Designing a helical minibinder for a winged helix-turn-helix regulator

Target, a winged helix-turn-helix transcriptional regulator from Alphaproteobacteria (possibly one domain of it): MKWQQLGDTHCPVGQAASLLGDRWTLLILRELFLGARRFDEFEAAIGLSPHLLSLRLKRLVAEGILRREGTTRPLYRLTEQGRALQPVILTMAAWGNRWRVGPEPAIRHRHTACGADFTPVLCCSECGEPVGLDVEAHVDGSLQAERAGQVEAFRERRRLTARAASDR

Starting binder, 84 residues: GEAREALRARFQEVLEAYVQDARESRRRYAGDDEEKQAKYDDAIEEFEEAVNNLFDENAGKSNAEIDEIFTPILDEAMDKVFNR

The site centred on a target helix carrying H51, L52, L55, K58, R59, A62 and E63, and extended to G7 and D8 near the target's N-terminus. The binder met it with helices 1 and 3 and its C-terminal tail. All structures and binding effects here were computed, so however plausible, they remain unmeasured predictions. Each design was made from, and compared with, the best one so far, called the parent.

1. E13T+E24K was predicted to bind far more weakly, and the starting design remained the parent. In helix 1, binder E13 had rested against target L52, while E24 only grazed target G7, S18 and R59. The mutant could not be placed reliably. Threonine may have been too short, or lysine repelled by target R59, but the two effects were not separated.

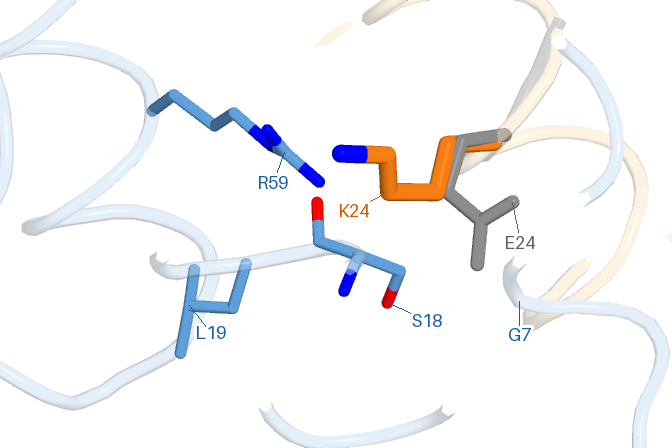
E24K laid onto the parent's pose near target G7, S18, L19 and R59, with the old side chain gray, the new one orange and target residues blue. Throughout, dashed lines are the polar contacts of just the one model drawn; a bond that most other predictions lack is treated as absent in the text.

2. A59P raised predicted affinity and became the parent. This binder loop position made no lasting contact as either residue. Elsewhere, binder F11 loosened from target H51 and binder R27 lost its salt bridge to target D8, so the contacts did not explain the gain. Proline may have stiffened the loop.

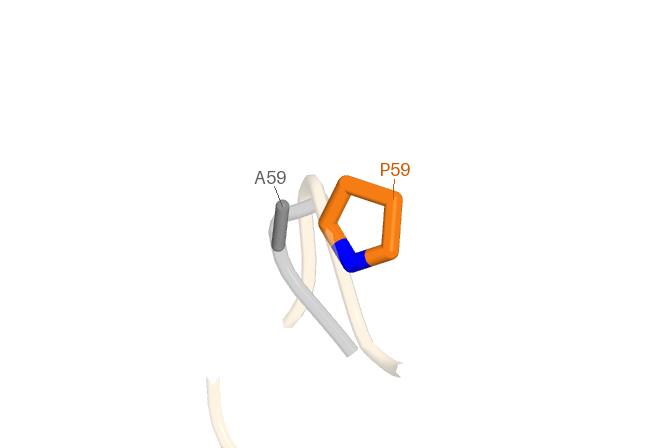
A59P, with no target residue near enough to be drawn.

3. Y29R was expected to hurt and was dropped. The helix 1 tyrosine had both packed against target E63 and hydrogen-bonded to it. Arginine bonded to the backbone of target A62 instead of pairing with E63. Binder R27 regained its bridge to target D8, which apparently did not make up for the lost tyrosine.

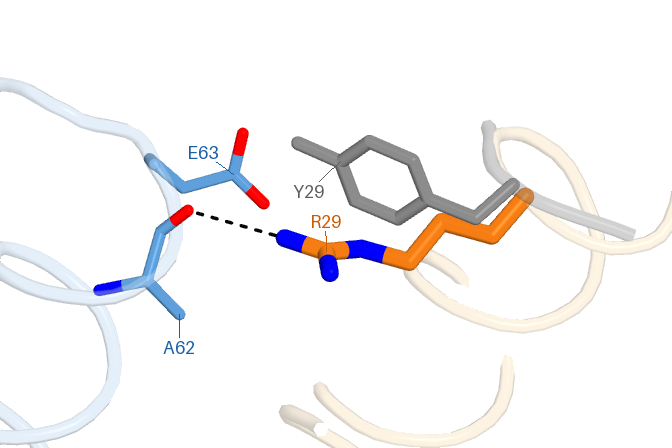
Y29R beside target A62 and E63.

4. F11L left predicted affinity essentially unchanged, and the parent was retained. Both side chains only brushed target H51 from helix 1, suggesting that the aromatic ring was contributing little.

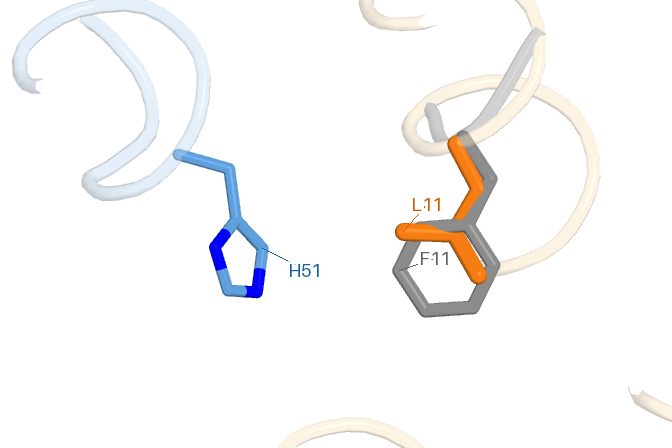
F11L beside target H51.

5. With D67L+M78L, predicted affinity fell sharply, and neither mutation was kept. In helix 3, binder D67 had hydrogen-bonded to target H51, and M78 had lain against target S54, L55 and K58. The mutant's binding position was uncertain. Leucine cannot form that hydrogen bond and is less flexible than methionine, so either mutation could have been responsible.

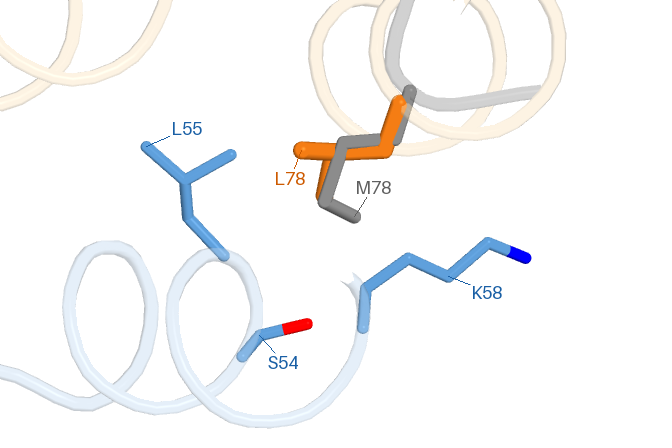
M78L laid onto the parent's pose near target S54, L55 and K58.

6. D21E was predicted to bind much more weakly and was discarded. From helix 1, the aspartate had formed salt bridges with target R56 and R59. Glutamate held only R59, although the bridge from binder R27 to target D8 returned. The charge was the same, so the extra methylene probably put the carboxylate out of position for engaging both arginines.

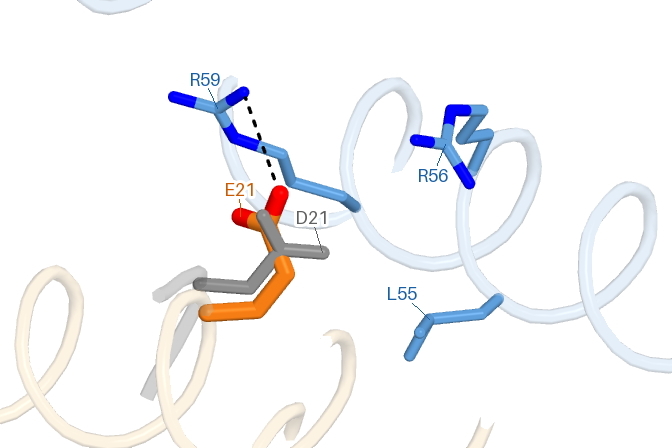
D21E beside target L55, R56 and R59.

7. Q20E+M78R was expected to hurt badly, so the parent stayed. Binder Q20 in helix 1 had only skimmed target W3, whereas M78 in helix 3 had packed against target S54, L55 and K58. No dependable pose emerged. Arginine at 78 would bring a positive charge up to target K58 and a hydrophobic leucine, a plausible cause that this pair alone could not establish.

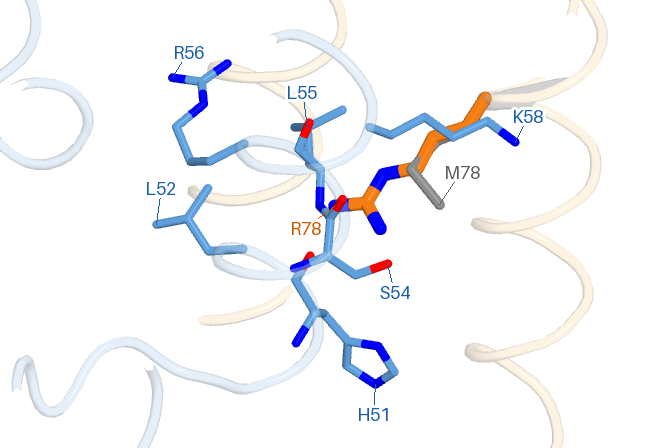
M78R laid onto the parent's pose near target H51, L52, S54, L55, R56 and K58.

8. F82Q greatly lowered predicted affinity and was set aside. Near the end of helix 3, the phenylalanine had covered target L55, K58, R59 and A62. Glutamine touched only K58, and binder R84 lost its hydrogen bond to the A62 backbone. A polar amide was probably a poor cover for this patch, where even lysine and arginine offer nonpolar stems.

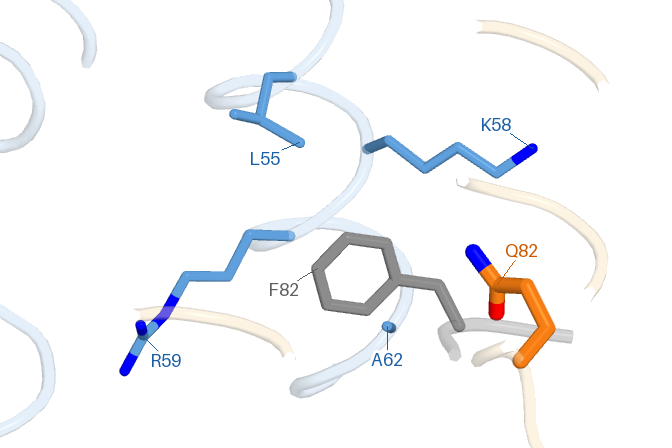
F82Q beside target L55, K58, R59 and A62.

9. Q20E alone was predicted to bind about as well as the parent and was not adopted. Glutamate, like glutamine, made only glancing contact with target W3. This pointed to M78R as the main source of the loss in design 7.

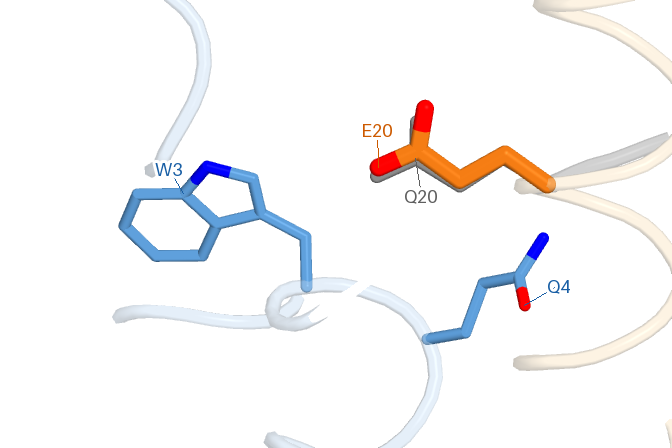
Q20E beside target W3 and Q4.

10. E24I was predicted to bind more tightly and became the parent. Where glutamate had hardly reached the target, isoleucine packed against target W3, Q4 and S18. Nearby, binder R23 settled against target Q4. Binder R27 gave up its hydrogen bond to the target G7 backbone but gained contact with Q5 and recovered the D8 salt bridge. The hydrophobic side chain seemed to seat this part of helix 1 against the target's N-terminal region.

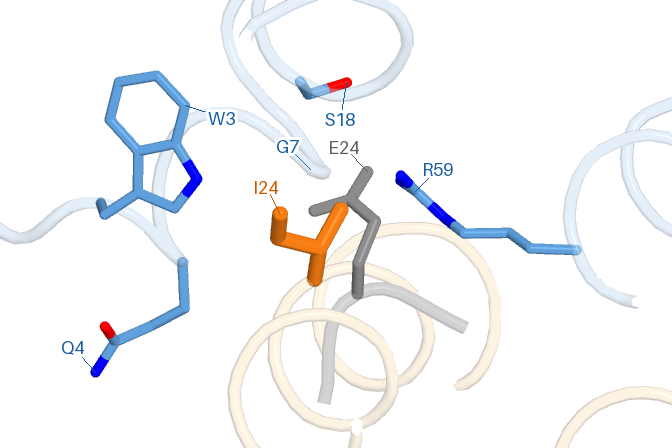
E24I beside target W3, Q4, G7, S18 and R59.

11. Predicted affinity fell with Q20A, which was not kept. In the new parent, binder Q20 packed against target W3, and alanine lost that contact. Since glutamate had been tolerated earlier, length may have mattered more here than charge.

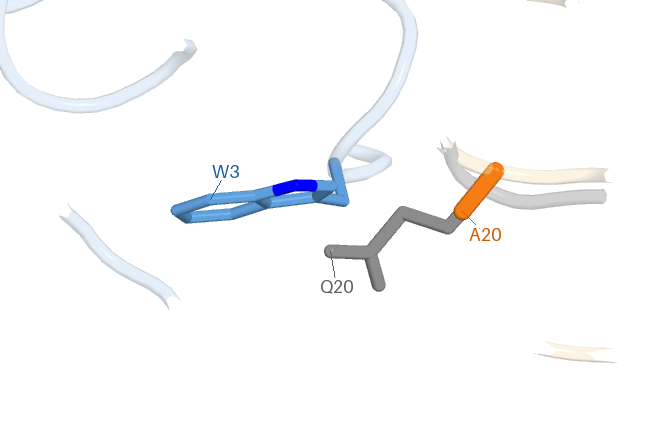
Q20A beside target W3.

12. R84I was expected to make little difference, and the parent stood. The binder's terminal arginine had hydrogen-bonded to the target A62 backbone and formed a salt bridge with target E63. Isoleucine made no persistent contact. Such bonds from a chain end, probably mobile and exposed to water, appeared to be worth little.

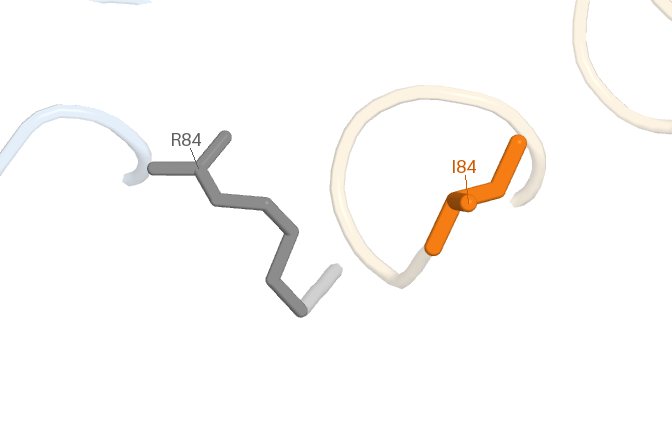
R84I, with the old binder laid onto the new pose and no target residue near enough to be drawn.

13. I24S+A38K was predicted to bind far more weakly and was discarded. Serine exchanged the packing on target W3, Q4 and S18 for a hydrogen bond to target R59, and binder R28 came away from target G7. Binder position 38, in helix 2, had no stable target contact before or after. Lost packing at 24 was the likelier cause, consistent with design 10, although A38K was never tested alone.

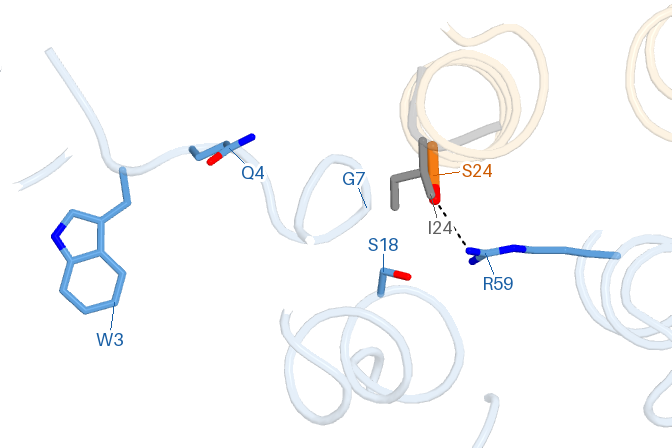
I24S beside target W3, Q4, G7, S18 and R59.

14. R28V caused a large fall in predicted affinity and was dropped. From helix 1, the arginine had packed against target G7, hydrogen-bonded to Q15 and formed a salt bridge with E63. Valine kept only the G7 contact. Although binder R27 gained a bond to the target Q4 backbone, other contacts went: binder E13 with target R23, binder I24 with target S18, and binder R27 with target G7.

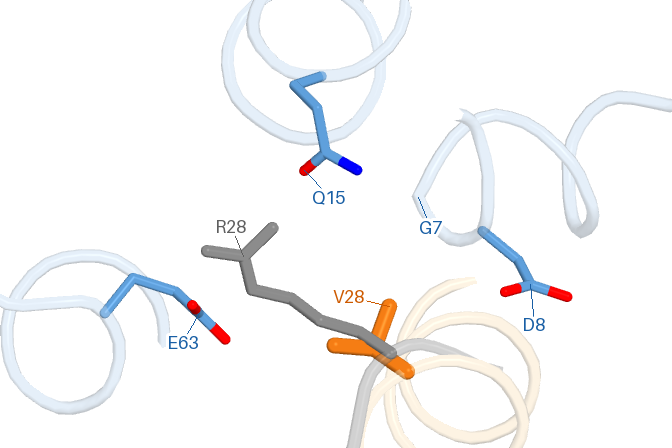
R28V beside target G7, D8, Q15 and E63.

15. R28S was expected to hurt severely and was not carried forward. Serine scarcely reached target G7, while binder I24 lost target Q4 and binder R27 lost target G7. Neither a short nonpolar nor a short polar residue had replaced arginine, suggesting that its reach and hydrogen-bonding tip helped hold the neighbouring residues in place.

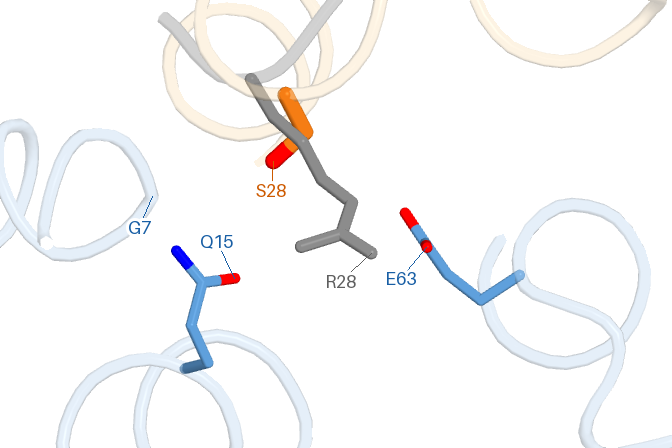
R28S beside target G7, Q15 and E63.

16. Binder R23G was predicted to bind much more weakly, leaving the parent in place. The arginine had lain against target Q4, and the glycine mutant had no trustworthy pose. Glycine removes that packing and also tends to destabilise helices, so either effect may have contributed.

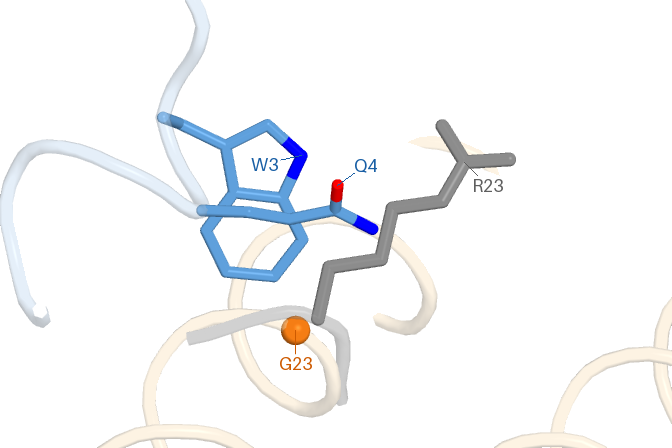
Binder R23G laid near target W3 and Q4.

17. With S25G, predicted affinity held roughly steady, and the mutation was not taken up. The serine's faint contact with target E63 disappeared, as did the salt bridge from binder R28 to E63. That bridge therefore seemed to be a minor part of R28's value, and helix 1 could evidently tolerate a glycine here.

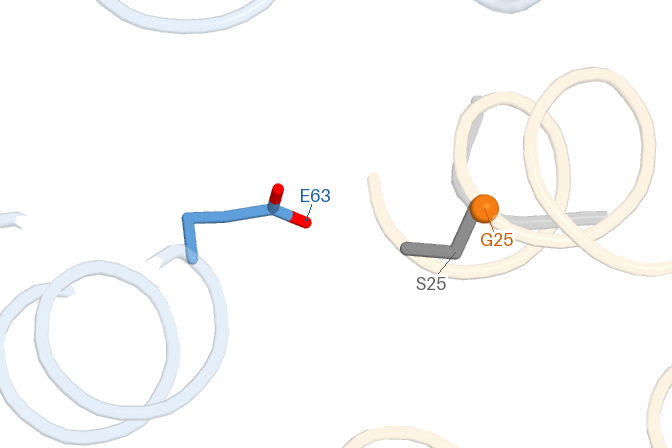
S25G beside target E63.

18. R10D+F82M raised predicted affinity and was kept. In helix 1, binder R10 had made no regular contact, whereas aspartate hydrogen-bonded to target S49. Methionine at 82 kept the packing on target K58, R59 and A62 but lost L55. Binder F11 and D67 gained packing on target H51 while T71 lost it, and binder R28 lost its E63 bridge. The new hydrogen bond may have helped, and methionine preserved more of the patch than glutamine had, but neither mutation could be credited alone.

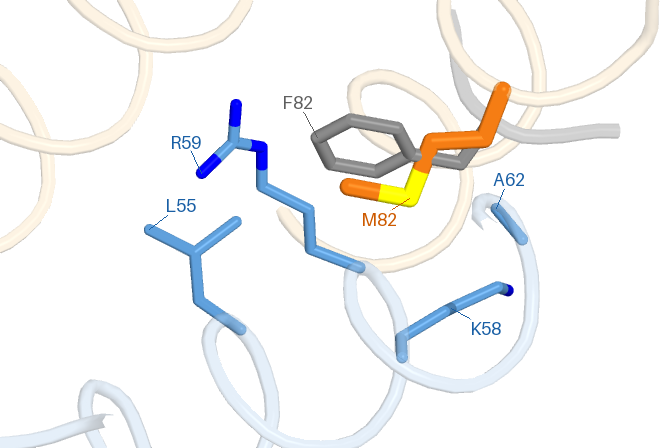
F82M beside target L55, K58, R59 and A62.

Design 18 was the best overall, carrying R10D+E24I+A59P+F82M. It was predicted to bind far more tightly than the starting design, with a confidently modelled interface.

Final binder: GEAREALRADFQEVLEAYVQDARISRRRYAGDDEEKQAKYDDAIEEFEEAVNNLFDENPGKSNAEIDEIFTPILDEAMDKVMNR

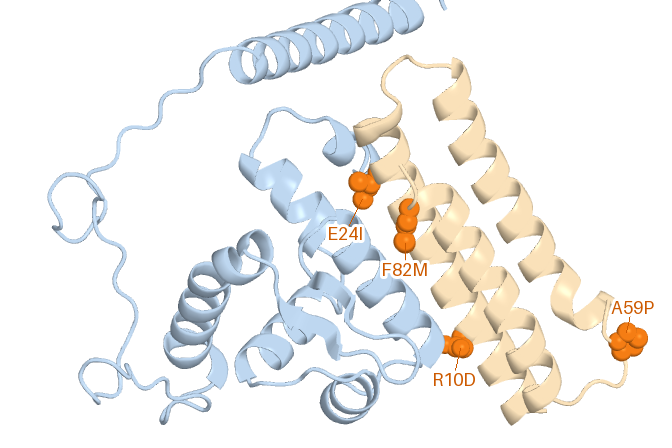
The final complex, with the target pale blue, the binder pale orange and side chains that differ from the start shown as orange spheres.

The predictions favored hydrophobic packing framed by well-placed polar groups. On helix 1, that meant isoleucine at binder position 24 against target W3 and S18, supported by long side chains at 20 and 23. They also favored aspartate at 21 between target R56 and R59, arginine at 28 reaching target G7 and Q15, and tyrosine at 29 against target E63. On helix 3, they favored methionine at 78 and phenylalanine or methionine at 82, covering the target's L55, K58, R59 and A62 patch. Proline at loop position 59 was expected to help indirectly. Binder E13, D67 and D10 made plausible contacts, but their contributions were never isolated. Binder V14, Y18, R27, F70, L74 and D79 also lined the interface and were never varied.

The predictions argued against lengthening the acid at 21, shortening 20, 23 or 28, and placing arginine at 29 or glutamine at 82. On evidence from paired mutations, they also disfavored arginine at 78 and serine at 24. Binder positions 11, 25 and 84 tolerated the substitutions tried.